Engineer: The target is a DUF1643 domain-containing protein from Burkholderiaceae.

Target sequence: MKRLITQALDGEAGCILSDCEQYRYRLWREWDRSAPGLGFIMLNPSSADHQVNDPTITRCLQRALAGKYGRLEVVNLFPLRSTDPDGLLTHPAPLGDRPDRNECAIMDALDRCSLVICAWGAHKAAPARAAEVLRIVRMCGRGNLLYHLGLNKDGSPKHPLYIAKTKRPEPFTSIPVTQVNREYAPHR

Starting nanobody sequence: EVQLVESGGGLVQPGGSLTLSCAASGSTSGIIVMAWYRQAPGKKRELVAGIFSGGIKFYMDSVKGRFTISRDNAKNSVYLQMNSLRAEDTAVYYCAAYARVAEYVVEEYWGQGTLVTVSS

The two are predicted to dock like this:
């Protein structure tokens, strides 16, 4: 993995990429070490890295600044970098180049945050993967950090673009949207 | 299906050490993370420590520096080395596993628990 860092105006900016650079596991911006962090769990990364924001990262940063946070952490349901999320449906390895790398990055990022906004939207790739990520985050004792900026009709949390910066986060207590029964019987 | 069997609990003095073991059997290839939880009398079950299949570890704050989680992949076993034990560590300790059993289907599995008592 590559850990890429640059000095921002009032702190540090960075990201973690796979060696092939097809995957971004984590992106951060830090400007005040004395203030808490704001996290986002989105669908998948686009073009942003340690030097460059994209429109989504810019919106997340603006919200973190408005909320008096000192750090932004961005992680995703899928680490696969793609500007077209339909690529998640056709790629042979959308979950990364190694088992559990993305889950580890999610957990590391959440440990830097006092609040985490789920914001992956309603794309058809999301429901099953979101259910998996939510179960793991909750099993690992971080479920109380999870919030959203509003829900779509299917219960998915809205993407932060086109949401007013003043929209207050609400606790994300929704049950995973998978069709699997919670009292699951083995399939073998 | 994954079966989890805990062992290694017992009575120990304050400041003492104990090693808990959790052996996983059955359909273990899909395990993503294994963790230890504990439940003291009258309290909610709480996470203690966990380990991802790739070896990344995490701990609750009150046990950092005292407890160490480790994994033996060949034996499908996870260990919790508990040092500098305190009376507040007294609880039933449960092993848990999260396993992917089908594409994007995750199941959680629990052992029956092993009692740890820290008392003079």
């Amino acid at each position: 993995m590559k850990r890429l860092i640059t000095q921002a105006l009032d702190g540090e900016a960075g990201c973690i990429l796979s060696d092939c650079e097809q995957y971004r596991y984590r992106l951060w911006r830090e400007w005040d070490r004395s203030a808490p962090g704001l996290g986002f769990i989105m669908l998948n990364p686009s073009s942003a890295d340690h030097q460059v924001n994209d429109p989504t990262i810019t919106r997340c940063l603006q919200r973190a600044l408005a909320g008096k946070y000192g750090r932004l952490e961005v992680v995703n349901l899928f680490p696969l970098r793609s500007t077209d999320p339909d690529g998640l449906l056709t790629h042979p390895a959308p979950l990364g180049d190694r088992p559990d790398r993305n889950e580890c990055a999610i957990m590391d990022a959440l440990d830097r945050c006092s609040l985490v906004i789920c914001a992956w939207g309603a794309h058809k790739a999301a429901p099953a993967r979101a259910a998996e990520v939510l179960r793991i985050v909750r099993m690992c004792g971080r479920g109380n950090l999870l919030y959203h900026l509003g829900l779509n009709k299917d219960g998915s949390p809205k993407h932060p673009l086109y949401i007013a910066k003043t929209k207050r986060p609400e606790p994300f207590t929704s049950i995973p949207v998978t069709q699997v029964n919670r009292e699951y019987a083995p399939h073998r | 299906e994954v079966q989890l069997v805990e062992s290694g609990g017992g009575l120990v003095q304050p400041g003492g050490s104990l090693t808990l073991s959790c052996a996983a059997s059955g359909s273990t290839s899909g395990i993503i993370v294994m963790a230890w939880y504990r439940q003291a009398p009258g309290k909610k079950r709480e996470l203690v420590a966990g380990i991802f299949s790739g070896g990344i570890k995490f701990y609750m704050d009150s046990v950092k520096g005292r407890f160490t989680i480790s994994r033996d992949n060949a034996k499908n076993s996870v260990y919790l080395q508990m040092n500098s034990l305190r009376a507040e560590d007294t609880a039933v300790y449960y092993c848990a596993a999260y396993a992917r059993v089908a594409e994007y289907v995750v199941e959680e599995y629990w052992g029956q628990g092993t009692l740890v008592t820290v008392s003079s």

Analyst: Every structure and outcome here comes from prediction, and none from measurement.

Engineer: What does Y98W, in the binder's CDR3, do?

Analyst: The mutant ranks about level with the start, which remains the running best. Tyrosine lies against the target's R135 and M139, while tryptophan keeps only M139. The pose shifts, and the binder's I32 leaves target I136. The larger ring brings no apparent benefit.

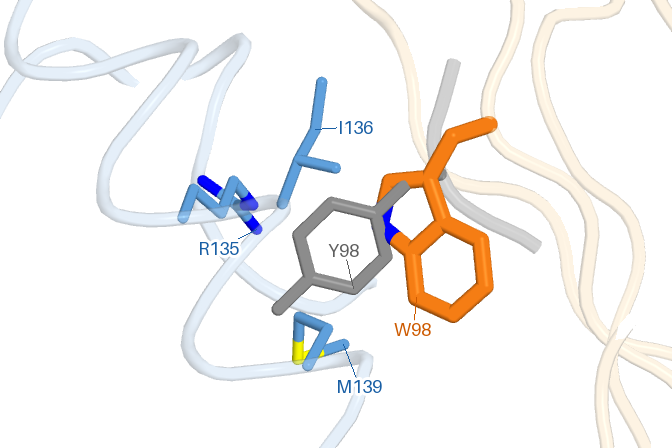
Y98W beside target R135, I136 and M139, with the old side chain gray, the new one orange and target residues blue. The close-ups each come from a single predicted structure, whose polar contacts are dashed; some don't hold up in repeat predictions, and the text doesn't count them.

Engineer: How about I56Y, in CDR2?

Analyst: Computed binding goes up sharply, making this the running best. Isoleucine meets only the target's C104. In a shifted pose, tyrosine reaches target M107, D108, D111 and C140, and hydrogen-bonds to D111. Covering more of this helical surface seems to outweigh the contacts lost by the binder's I32, L47 and V106.

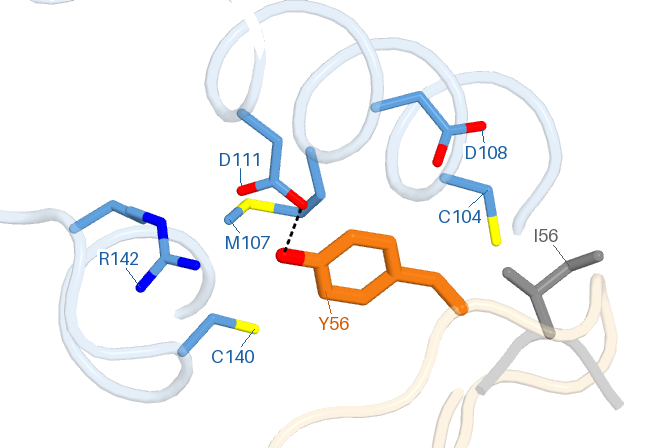
I56Y with target C104, M107, D108, D111 and C140.

Engineer: With Y56 in place, what comes of F58L in the same loop?

Analyst: The ranking holds steady, and F58 stays. Phenylalanine rests on the target's M139 and C140, leucine on C140 alone. As the binder resettles, its framework residues may compensate: Y37 meets target M139 and hydrogen-bonds to its backbone, while L47 meets target C140.

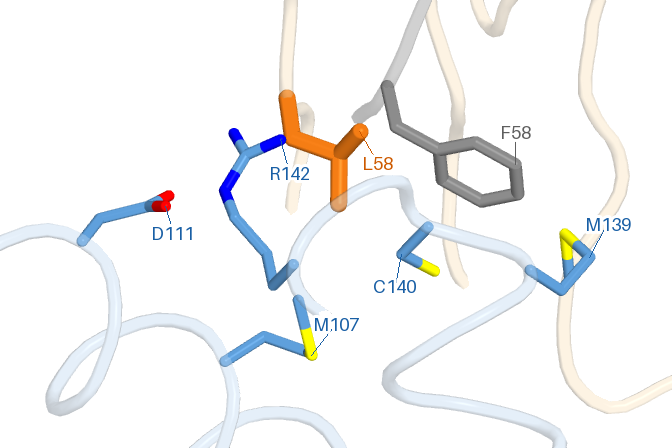
F58L with target M139, C140 and R142.

Engineer: What happens with Y56V?

Analyst: This mutant ranks lower, so tyrosine stays. Valine touches only the target's C104, as isoleucine does, giving up the patch around M107 and the hydrogen bond to D111. A short, branched side chain probably cannot span that surface.

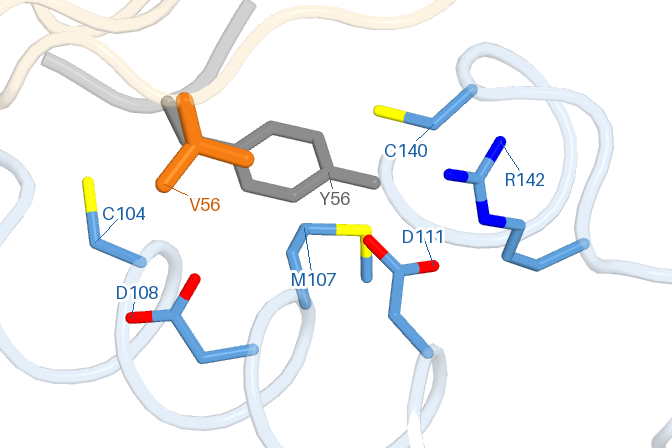
Y56V with target C104, M107, D108 and D111.

Engineer: And Y56F?

Analyst: Computed binding is about the same, and the running best keeps Y56. Phenylalanine lacks the hydroxyl that bonds to the target's D111, but in a shifted pose its ring covers target C104, M107 and D108. Set beside valine and isoleucine, this suggests that the ring matters more than the hydrogen bond, although new contacts from the binder's I32, Y37 and L47 could mask a loss.

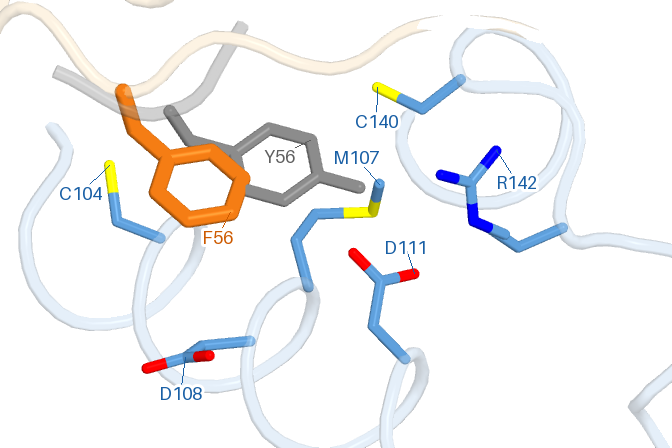
Y56F with target C104, M107, D108 and D111.

Engineer: How does R100I, in CDR3, fare?

Analyst: It is expected to reduce affinity greatly and is dropped. Arginine forms salt bridges with the target's E103 and E132 and a hydrogen bond to the backbone of its P99. Isoleucine, short and uncharged, finds no lasting partner. Pairing with those glutamates appears to be worth much more than any repulsion from the target's nearby R129.

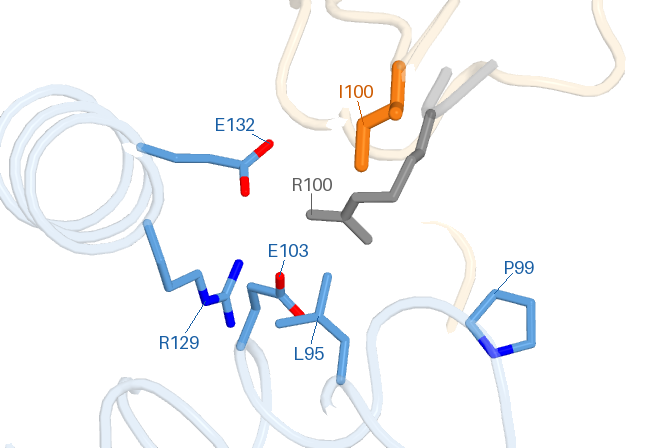
R100I with target P99, E103, R129 and E132.

Engineer: Back in CDR2, what about F52Y?

Analyst: It ranks far lower and is set aside. Phenylalanine sits among the target's E103, C104, I136 and C140. The mutant cannot be placed reliably on the target, so it has no contacts to interpret. One possibility is that this largely nonpolar spot has neither room nor a partner for the added hydroxyl.

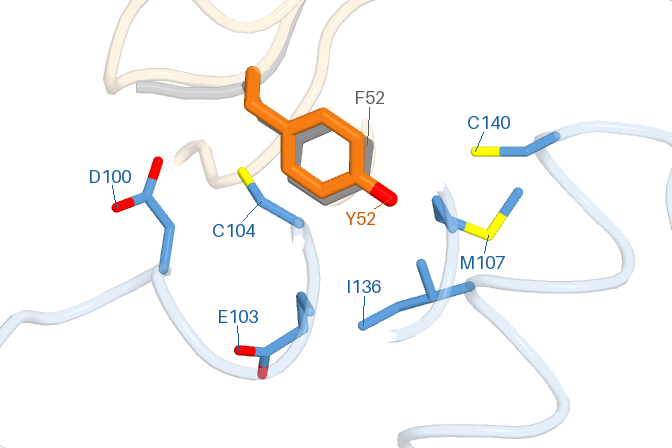
F52Y with target E103, C104, I136 and C140.

Engineer: And F52L at that position?

Analyst: This one ranks higher, so L52 joins Y56 in the running best. Leucine keeps the target's E103, C104 and I136 but lets go of C140. The binder's S53 and G54 also lose backbone hydrogen bonds to target D100, and its Y56 comes off target D108. These losses don't explain the gain; a smaller nonpolar side chain may simply fit more comfortably.

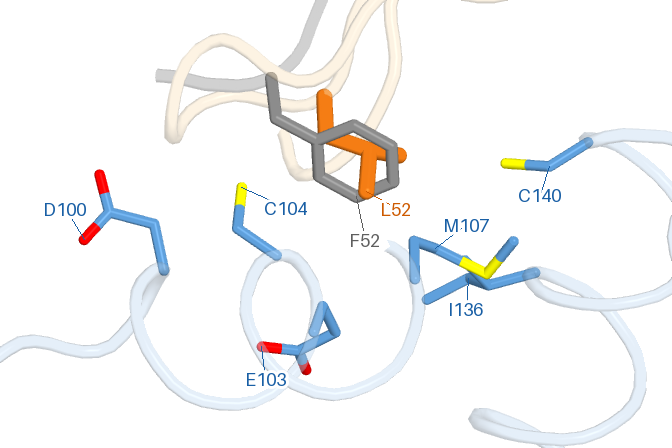
F52L with target D100, E103, C104, I136 and C140.

Engineer: What does F58V do on that background?

Analyst: Computed binding goes down, and F58 is retained. Valine holds the target's C140 but loses M139. The pose moves, with some contacts gained, but binder L52 parts from target I136 and binder Y56 from target C140. Leucine at 58 also loses M139, without penalty on the earlier background, so that loss alone is an unlikely cause. Valine may be too short to fill the space.

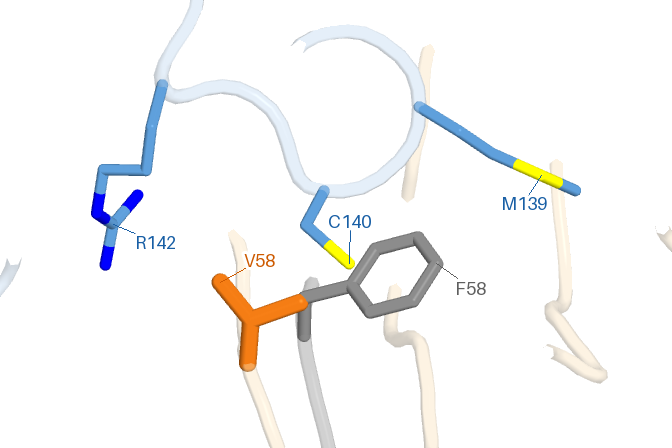
F58V with target M139, C140 and R142.

Engineer: What is the effect of Y104D, in CDR3?

Analyst: There is no clear change in rank, and the swap is not kept. Tyrosine lies against the target's F78, A128, R129 and E132, whereas aspartate, in a shifted pose, touches only A128. The ring's broad contact apparently contributes little, or something else offsets its loss.

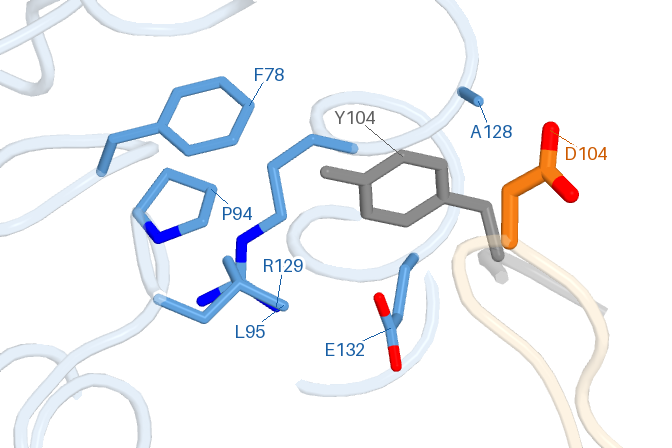
Y104D with target F78, A128, R129 and E132.

Engineer: Returning to binder position 98, how does Y98L do?

Analyst: It is expected to enhance affinity, and L98 enters the running best. On this background tyrosine reaches only the target's M139, while leucine nestles against R135, I136 and M139. Binder I32 regains target I136 as binder L52 releases it, and binder Y56 recovers target D108. Since tryptophan offers no gain, a compact aliphatic side chain seems to suit this helix face better than a ring.

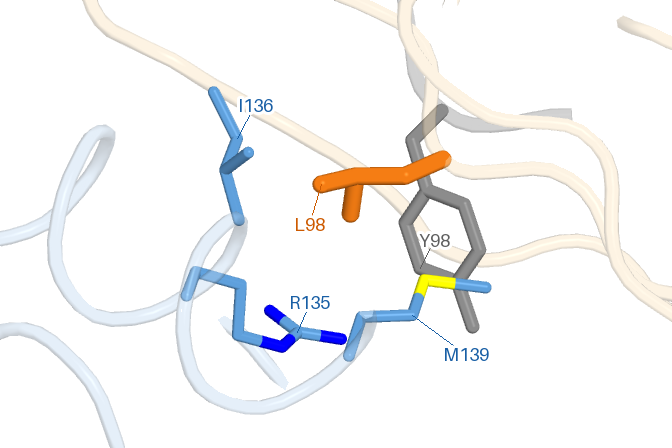
Y98L with target R135, I136 and M139.

Engineer: What about G54S, in CDR2?

Analyst: The mutant ranks lower, so glycine stays. Glycine only grazes the target's D100 and C104. Serine presses against both, but the binder's L52 and Y56 lose their hold on that cysteine. Even a small side chain here may keep its neighbours from settling, or restrict a backbone shape that glycine allows.

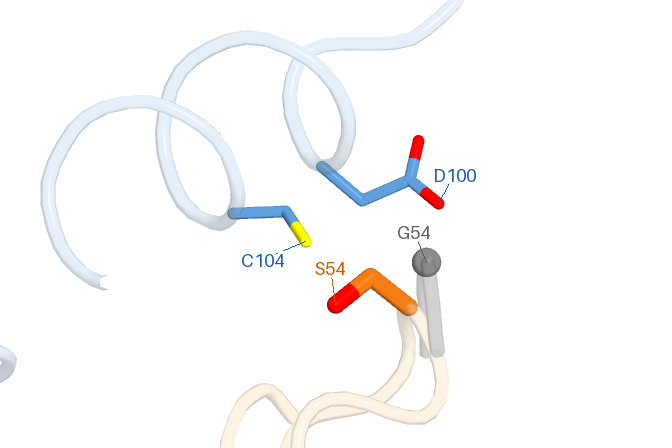
G54S with target D100 and C104.

Engineer: How does E108Y, in CDR3, compare?

Analyst: Predicted affinity is essentially unchanged, and the binder keeps E108. Glutamate forms a salt bridge with the target's R135, while tyrosine leans on R135 and M139. The new packing may replace what the charge pair provides, or the pair may be worth little.

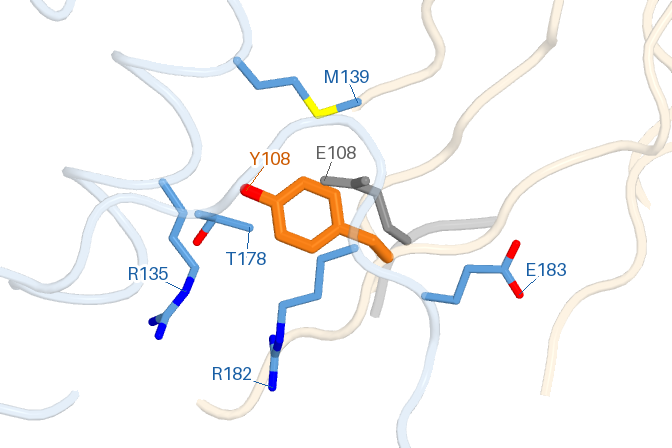
E108Y with target R135 and M139.

Engineer: And R100W, in the same loop?

Analyst: Computed binding goes down, so arginine remains. Tryptophan lies against the target's E132 and hydrogen-bonds to it, but the salt bridges to E103 and E132 are gone. The pose shifts, and a new hydrogen bond from binder S53 to target D100 does not make up the difference. Together with the isoleucine mutant, this points to a need for positive charge that bulk cannot meet.

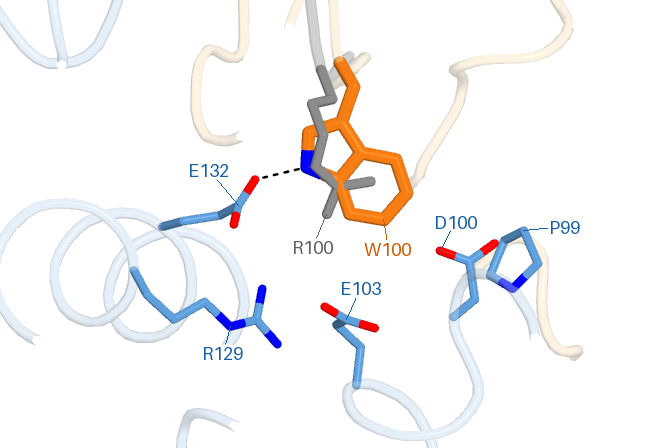
R100W with target D100, E103, R129 and E132.

Engineer: What does reversing a charge with E108R do?

Analyst: It ranks about the same, leaving the running best as it is. The salt bridge to the target's R135 gives way to neighbouring positive charges. However, arginine touches target M139, pairs with E183 and makes backbone hydrogen bonds with R182 and Y184, while the binder's E107 pairs with target R182. These contacts near the target's C-terminus may offset the repulsion, but they bring no net gain.

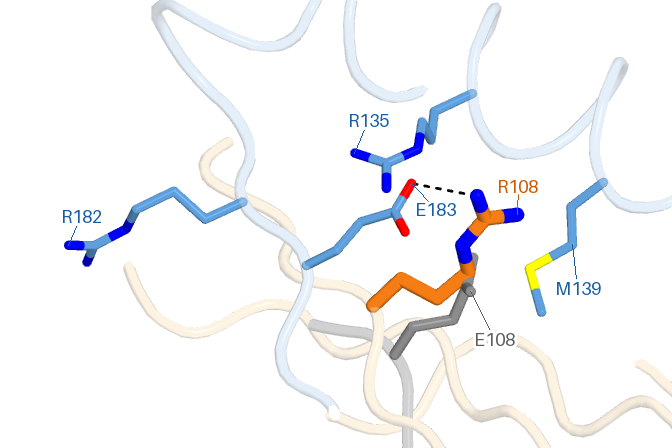
E108R with target R135, M139, R182 and E183.

Engineer: What about V105N, also in CDR3?

Analyst: Computed binding stays level, and valine is kept. Both side chains merely brush the target's E132, so a change from nonpolar to polar probably has little to act on.

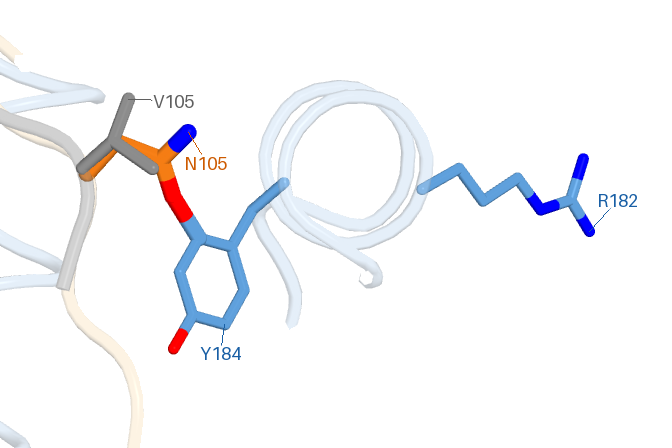
V105N with target R182 and Y184.

Engineer: And the longer amide, V105Q?

Analyst: No change in affinity is expected, and the swap is not carried forward. Glutamine, like valine, only skims the target's E132. The binder's V106 gains a backbone hydrogen bond to target R135, without moving the rank.

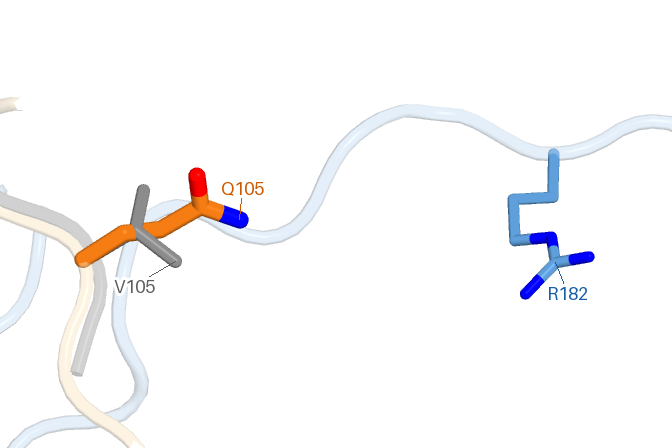
V105Q with target R182.

Engineer: Which design comes out best overall?

Analyst: The one carrying F52L, I56Y and Y98L. It ranks far higher than the start, and its interface is predicted with confidence.

Final sequence: EVQLVESGGGLVQPGGSLTLSCAASGSTSGIIVMAWYRQAPGKKRELVAGILSGGYKFYMDSVKGRFTISRDNAKNSVYLQMNSLRAEDTAVYYCAALARVAEYVVEEYWGQGTLVTVSS

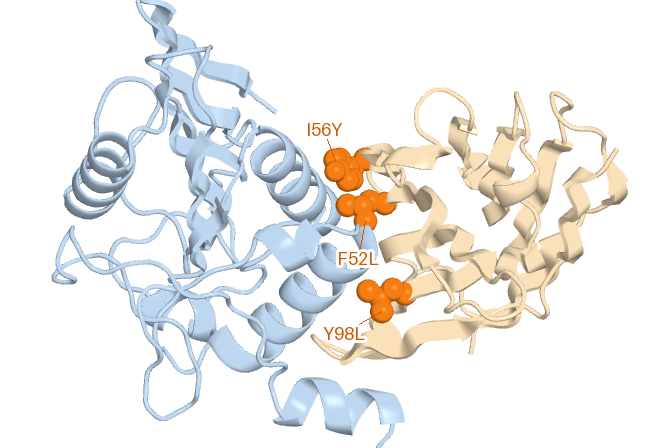
The final complex, with the target pale blue, the binder pale orange and the side chains from F52L, I56Y and Y98L as orange spheres.

Engineer: So what does this target want from a binder?

Analyst: The predictions favor well-fitted nonpolar side chains against its helices, alongside a well-placed positive charge. In the binder's CDR2, that means an aromatic ring at 56 to cover the surface around target M107, leucine at 52 beside target E103 and C104, and phenylalanine or leucine at 58 against target C140. In CDR3, it means leucine at 98 against target R135, I136 and M139, and arginine at 100 to pair with target E103 and E132.

The swaps predicted to cost most are tyrosine at binder position 52 and isoleucine at 100. Tryptophan at 100, valine at 56 or 58, and serine in place of glycine at 54 are also disfavored. Binder positions 104, 105 and 108 tolerate the swaps tried, with no computed gain from any of them.